Client: My target is a DUF6924 domain-containing protein from Actinomycetes: MNRIPSHDFPLAIRTDFSDDEAWDAFVAAMDEPDGGDDSVADVELFDDPAYRDLTSDELMQLLPEDYEDSFFVVVDGPALASPELPVLIVDLLHEPGRSFRVTAAELPEIEANLSISNMDFFDYADSVEEDGVFRGFPERGDASRALRGAGD

My starting design is a 68-residue minibinder: QPFPELPAEIFKLRRELLRLSKKKPKNKKKIKKEFEIIKEMKKEAETEEEFRELLNYVISVLEFFESQ

This is the structural model for those sequences.
């Protein structure tokens, strides 16, 4: 299995190829500004059937050696089977291999904050709902928590 | 916190860096390196003078990326 080519942004790697319409919905969600502003997830979409059904651990072994981002995204069967598109976020920095799911709607904020180290992986992973999906921070104001950063 | 307004001002300036990173995504890795420096300076800061140095540094970083 060949290594994934080097990229400038966090990778979003497709592993389920059974539903192209669901994939197209995910791609469209990544291109639309959240709330009508310019905020989008800056990810490199990797849509290659050679990586069908690989686990996140298998994908970690295939990341380019010069991969600098602290996480990557897996768009797998469970993600594409739900209208919320709950993709998998995989840590490479604090607890390598730890993962949580995030809805496509929340992915732009997670990507932006993790990509510049404004937040840490565990800030989100520790705030998933009972089903393991991050849908925003509880009660105390999602914007405030996202802007606070891990070092507070 | 003996100087609560300085941490709040730094927090607001971090929001601006986040905004700039979204506007020019190719700068994200450079902004990340600056955030790591800012985090380290924050860990080391104990006096008002040190927090003012941190604030001035964050402002200079913001001005740099605003000009890019």
């Amino acid at each position: 299995m060949n290594r994934i080519p080097s990229h400038d942004f966090p990778l979003a790697i497709r592993t389920d190829f059974s539903d192209d319409e669901a994939w197209d919905a995910f791609v469209a969600a990544m291109d639309e500004p959240d709330g009508g502003d310019d905020s989008v997830a800056d990810v490199e979409l990797f849509d290659d059937p050679a990586y069908r059904d690989l686990t996140s651990d298998e994908l970690m072994q295939l990341l380019p050696e010069d991969y600098e981002d602290s996480f990557f995204v897996v768009v797998d069967g469970p993600a594409l089977a739900s209208p919320e598109l709950p993709v998998l976020i995989v840590d490479l920095l604090h607890e390598p291999g730890r993962s949580f799911r995030v809805t496509a709607a929340e992915l732009p904020e997670i990507e932006a904050n993790l990509s510049i180290s404004n937040m840490d992986f565990f800030d989100y992973a520790d705030s998933v709902e009972e089903d393991g999906v991050f849908r925003g921070f509880p009660e105390r104001g999602d914007a405030s928590r996202a802007l606070r950063g891990a070092g507070d | 916190q003996p100087f609560p307004e300085l941490p709040a001002e730094i927090f607001k300036l971090r929001r601006e860096l986040l905004r700039l990173s979204k506007k020019k995504p190719k700068n994200k890795k450079k902004i990340k390196k600056e955030f790591e420096i800012i985090k380290e300076m924050k860990k080391e800061a104990e006096t008002e003078e040190e927090f003012r140095e941190l604030l001035n540094y964050v402002i200079s970083v913001l001005e740099f990326f605003e000009s890019q």

How does it sit?

Consultant: The structures and binding effects here are all computed predictions, not measurements. Two binder helices meet the target, with L18, S21, K28, I31, K32 and F35 gathered around target I116. Binder K28, K29 and K39 pair with nearby acidic residues, while F11, R14 and R15 reach toward the target's tail.

Client: Binder F35 packs against target I116 and N118. With F35->N, does the binder hold on as well as before?

Consultant: Yes, and even better, by prediction. Asparagine hydrogen-bonds to target N118 and the I116 backbone, which may outweigh the lost ring and the vanished hydrogen bonds from binder R14 to target N118 and binder K22 to target S39. The change carries forward.

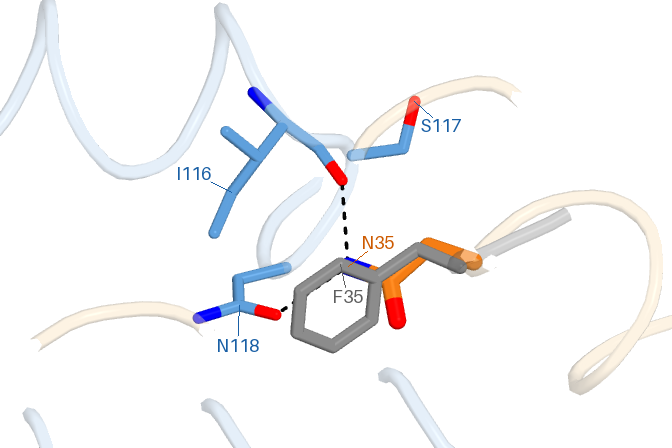
F35->N beside target I116, S117 and N118, with the old side chain gray, the new one orange and target residues blue. Each close-up shows one of several predicted models, with close polar atoms joined by dashes; some don't hold up in repeat predictions, and the text doesn't count them.

Client: Binder L18 lies against target A112, N113 and I116, while K42 grazes target G151 and D152. What is the net effect of L18->G + K42->P?

Consultant: A large predicted loss, with no reliable pose. Glycine removes a packing side chain and both replacements tend to destabilize helices, so either could be responsible.

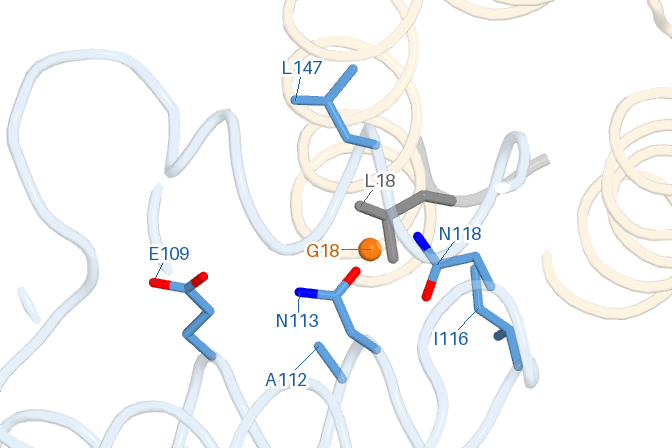
L18->G near target A112, N113 and I116.

Client: Binder K28 forms salt bridges with target D42 and E111 and touches I116. Is binding enhanced by K28->Q + K42->E?

Consultant: No, predicted binding is greatly diminished, and no clear pose emerges. Glutamine cannot form salt bridges, and glutamate adds negative charge near target D152; their effects can't be separated.

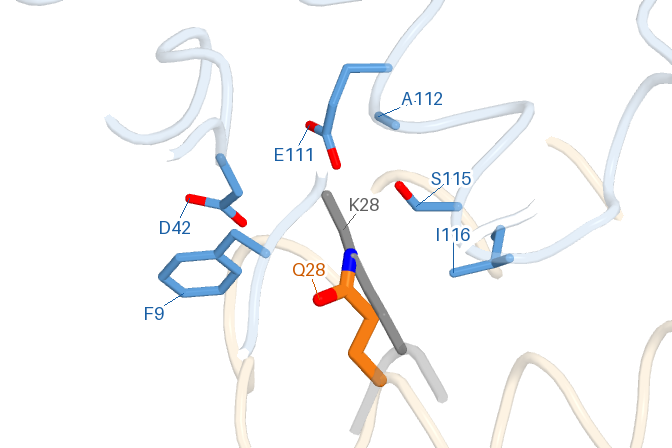
K28->Q near target D42, E111 and I116.

Client: Does L18->V, at the contact with target A112, N113 and I116, reduce the hold?

Consultant: Yes, the modelled hold is reduced. Valine touches target I116 and N118 but no longer A112 or N113, so it is probably too short. Binder K22 gains salt bridges to target D42 and E111, while K32 loses a hydrogen bond to the target's E68 backbone.

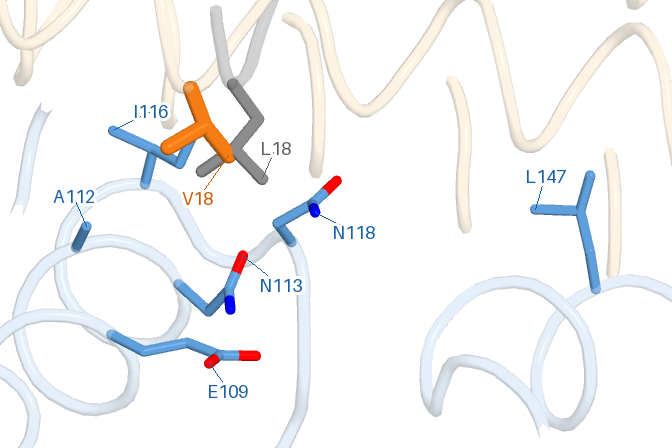
L18->V among target A112, N113, I116 and N118.

Client: Binder N35 hydrogen-bonds to target I116 and N118. N35->A: gain, loss or wash?

Consultant: A heavy predicted loss, leaving the placement uncertain. Alanine presumably offers neither asparagine's hydrogen bonds nor the packing of a larger side chain.

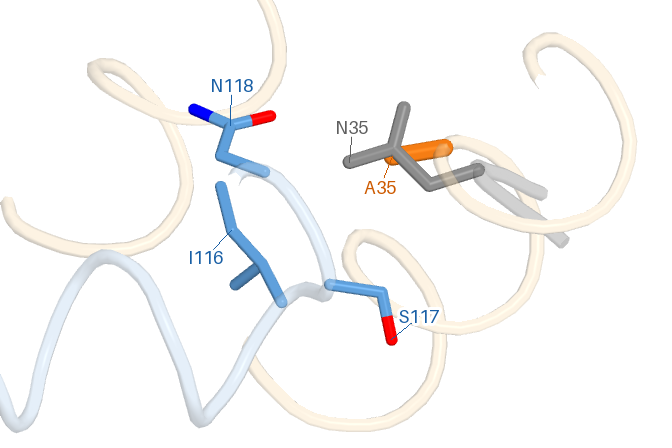
N35->A laid onto the earlier pose, beside target I116, S117 and N118.

Client: Binder R15 brushes target L147, and I31 packs on target I116. Does R15->E + I31->W enhance binding?

Consultant: No, predicted binding falls sharply, with no dependable pose. Tryptophan may crowd target I116, but this mutant can't distinguish that from the charge reversal.

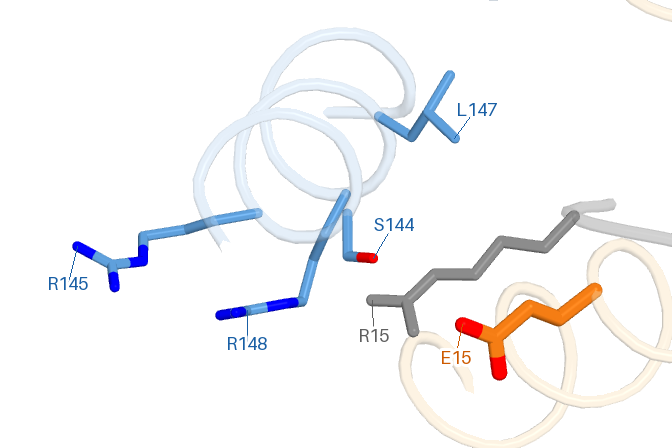
R15->E laid onto the earlier pose, near target L147 and R148.

Client: Binder K32 touches target I116 and hydrogen-bonds to the E68 backbone. Does the K32->E mutant hold on as well?

Consultant: No, it is expected to hold far less well, and it sits differently. The glutamate lands near target E68, suggesting repulsion between like charges.

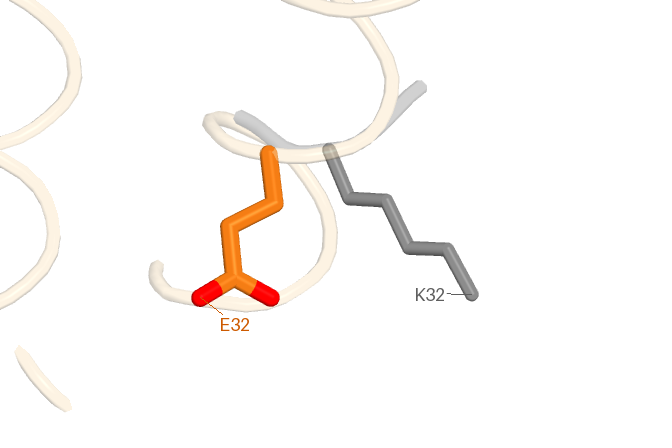
K32->E with the old binder laid onto the new pose, and no target residue close enough to draw.

Client: What is the net effect of K28->R, where lysine bridges target D42 and E111?

Consultant: A large computed loss. The pose shifts, and arginine contacts target F9 and D69 instead. Binder K22 takes over the bridges to target D42 and E111, and binder P25 leaves D42. Charge alone seems insufficient; lysine's shape probably matters too.

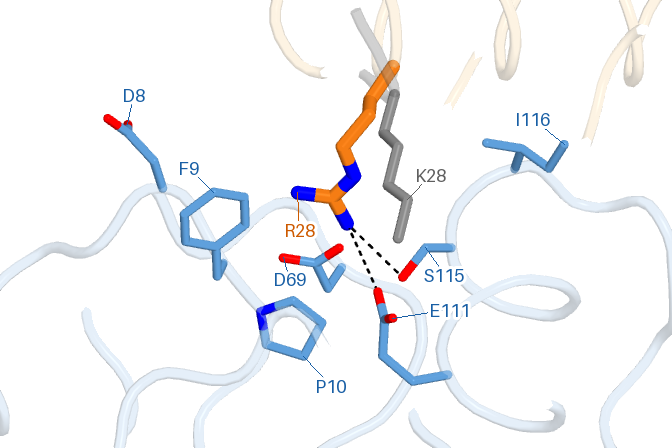
K28->R near target F9, D69 and E111.

Client: Binder E36 hydrogen-bonds to target S117. Is binding enhanced by E36->Y?

Consultant: No, it is strongly diminished in the prediction. Tyrosine only packs against target S117, which binder K39 now hydrogen-bonds instead. A bulky ring may suit this polar spot poorly, though the contacts hardly explain so large a drop.

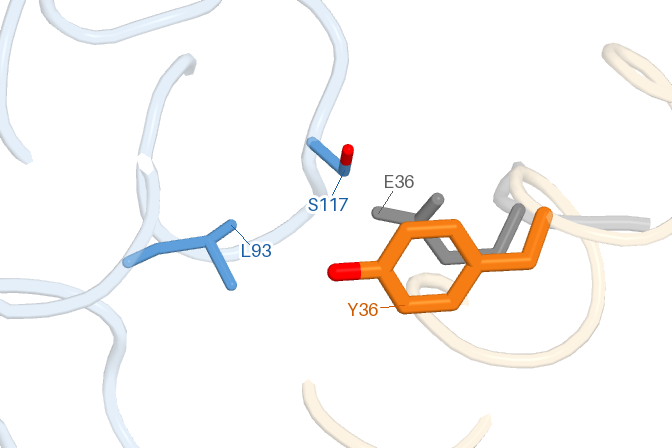
E36->Y near target L93 and S117.

Client: In the best design so far, binder R14 only skims target S117 and N118. Does R14->M reduce the hold?

Consultant: Yes, the predicted hold is much reduced, without a settled pose. Such light contact doesn't account for that, although arginine's charge or hydrogen-bonding ability may matter.

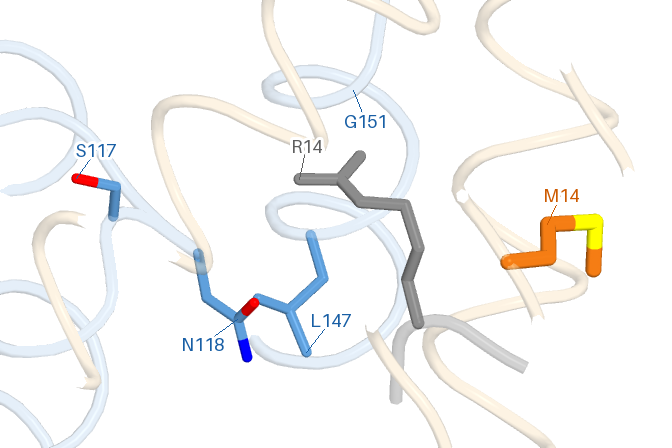
R14->M laid onto the earlier pose, near target S117, N118 and L147.

Client: Binder K22 rests on target A112, and K28 bridges target D42 and E111. K22->E + K28->L: gain, loss or wash?

Consultant: A large predicted loss, with no convincing pose. Together the changes strip positive charge from beside an acidic patch and add negative charge, a likely mismatch.

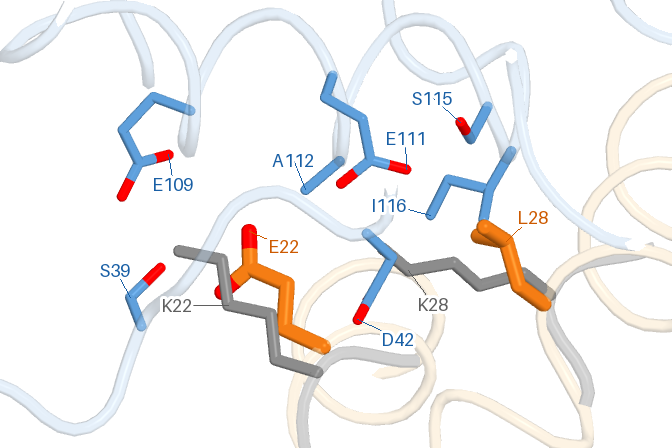
K22->E + K28->L laid onto the earlier pose, near target D42, E109, E111 and A112.

Client: Binder P25 sits against target F9 and D42, and I31 against target I116. Does P25->H + I31->M enhance binding?

Consultant: No, expected binding drops steeply, and the pose is unresolved. Losing proline's rigidity or isoleucine's branched shape could each spoil the fit.

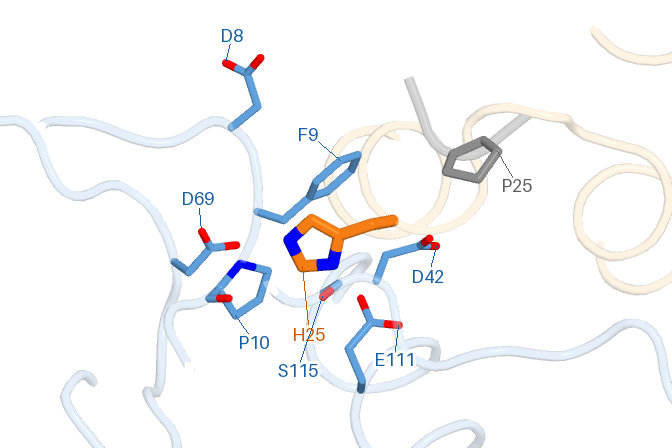
P25->H laid onto the earlier pose, near target F9 and D42.

Client: Binder K39 pairs with target D120 and hydrogen-bonds to the S117 backbone. Does the K39->R mutant hold on as well?

Consultant: Yes, and better, according to the prediction. Arginine keeps those contacts and adds a hydrogen bond to the target's S117 side chain, though binder N35 loses its bond to target N118. Arginine's broad charged tip plausibly suits this loop. It joins N35 in the best design so far.

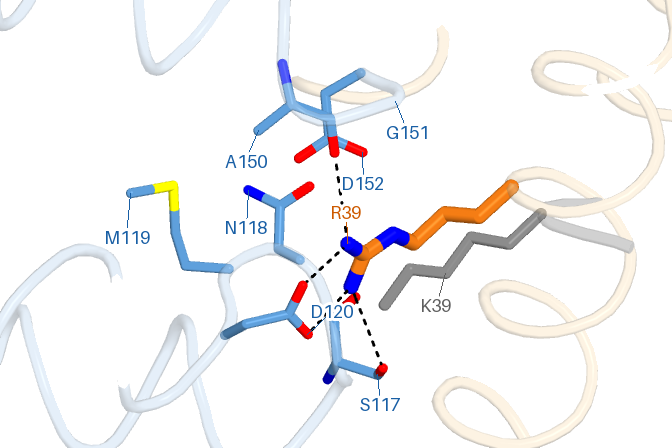
K39->R near target S117, D120 and D152.

Client: Binder N35 bonds to the target's I116 backbone, and R39 to target S117 and D120. What is the net effect of N35->E + R39->K?

Consultant: A large predicted loss, with no trustworthy pose. The earlier design with K39 and N35 did dock, which points to glutamate. It cannot donate asparagine's hydrogen bond and probably puts charge in a sheltered spot.

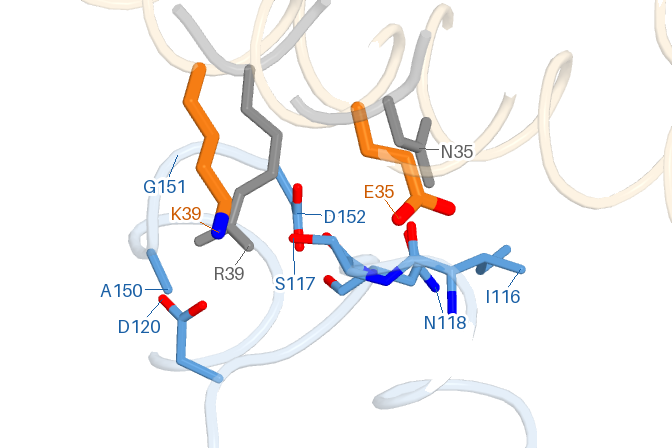
N35->E + R39->K laid onto the earlier pose, near target I116, S117, N118 and D120.

Client: Binder R15 now has no consistent target contact. Is binding enhanced by R15->V?

Consultant: No, modelled binding is greatly diminished, and no firm pose appears. The contacts don't explain it; valine's poor fit in helices is one possibility.

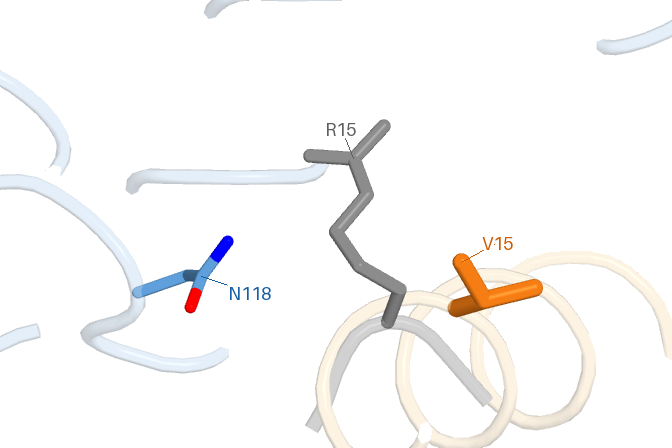
R15->V laid onto the earlier pose, near target N118.

Client: Binder I31 packs against target I116. Does I31->T reduce the hold?

Consultant: Yes, severely in the prediction, with no assured placement. Smaller, polar threonine probably covers target I116 poorly. The tryptophan and methionine mutants also lost, though alongside other changes, so shape may count as well as hydrophobicity.

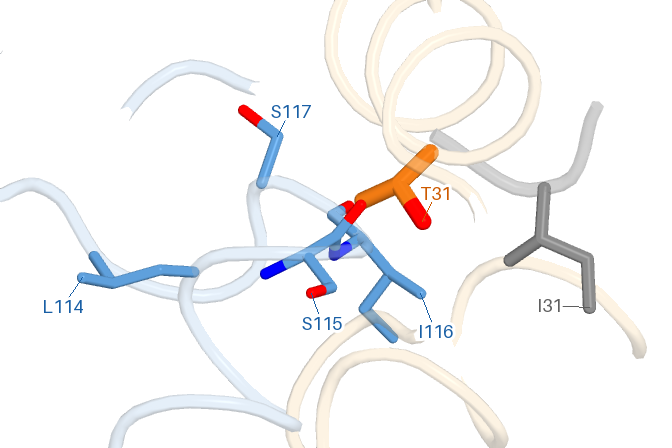
I31->T laid onto the earlier pose, near target S115, I116 and S117.

Client: Binder L18 touches target A112 and I116. L18->E: gain, loss or wash?

Consultant: A major predicted loss, without a credible pose. Burying a charge against these nonpolar residues is likely costly. Like valine, glutamate seems unable to reproduce leucine's fit.

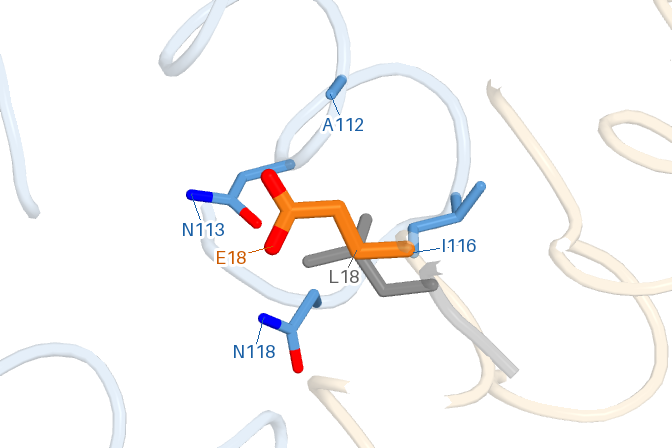
L18->E near target A112, N113, I116 and N118.

Client: Binder R15 lacks a lasting contact, and N35 bonds to the target's I116 backbone. Does R15->E + N35->M enhance binding?

Consultant: Yes, it enhances predicted binding, and both changes are kept. Methionine packs on target I116 and N118, while glutamate just grazes N118. Binder R14 hydrogen-bonds to target N118 through both its side chain and backbone, although K32 loses its bond to target E68 and R39 its bond to the S117 side chain. Flexible packing by methionine may help, but neither change can be credited alone. The gain also suggests that I31->W was the trouble in the earlier R15->E mutant.

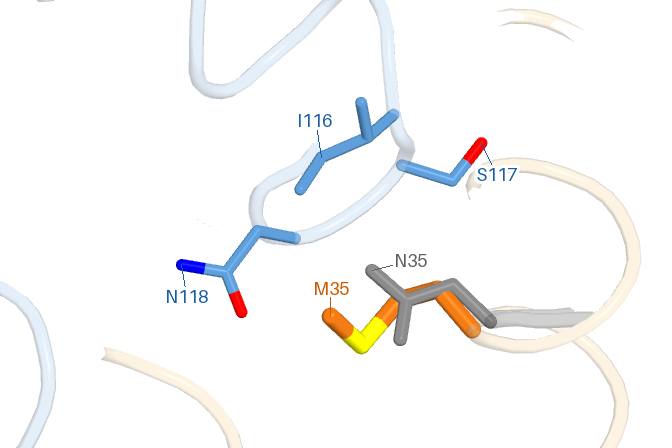
N35->M beside target I116, S117 and N118.

Client: Which design is best overall?

Consultant: The one carrying R15->E + F35->M + K39->R, which has a confidently modelled interface and is predicted to bind far better than the start: QPFPELPAEIFKLREELLRLSKKKPKNKKKIKKEMEIIREMKKEAETEEEFRELLNYVISVLEFFESQ

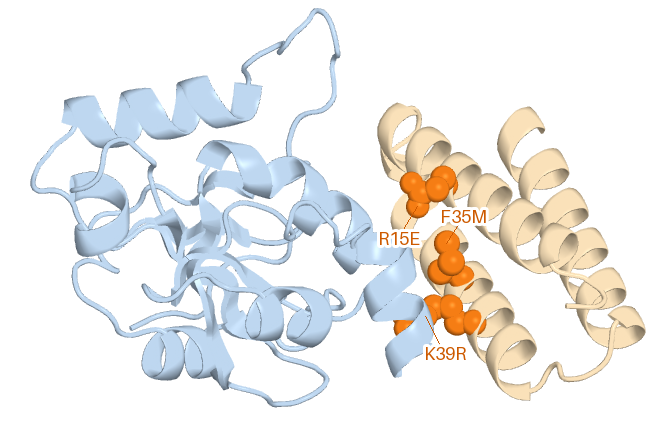
The final complex, with the target pale blue, the binder pale orange and side chains that differ from the start as orange spheres.

Client: What does this target want from a binder?

Consultant: The predictions favor close packing around target I116, with leucine at binder position 18 and isoleucine at 31. Position 35 does well with hydrogen-bonding asparagine or, together with E15, with methionine.

Around that center, they favor lysine at binder position 28 for target D42 and E111, lysine at 32 near target E68, and arginine at 39 for target S117, D120 and D152. Binder R14 and E36 supply hydrogen bonds to target N118 and S117. Binder K22 and P25 are worth keeping, though they were only changed in pairs.

They disfavor smaller or polar replacements at binder positions 18 and 31, alanine or glutamate at 35, glutamate at 32, methionine at 14, tyrosine at 36 and valine at 15. Even swapping lysine for arginine depends on the site: it is predicted to help at 39 and to hurt badly at 28.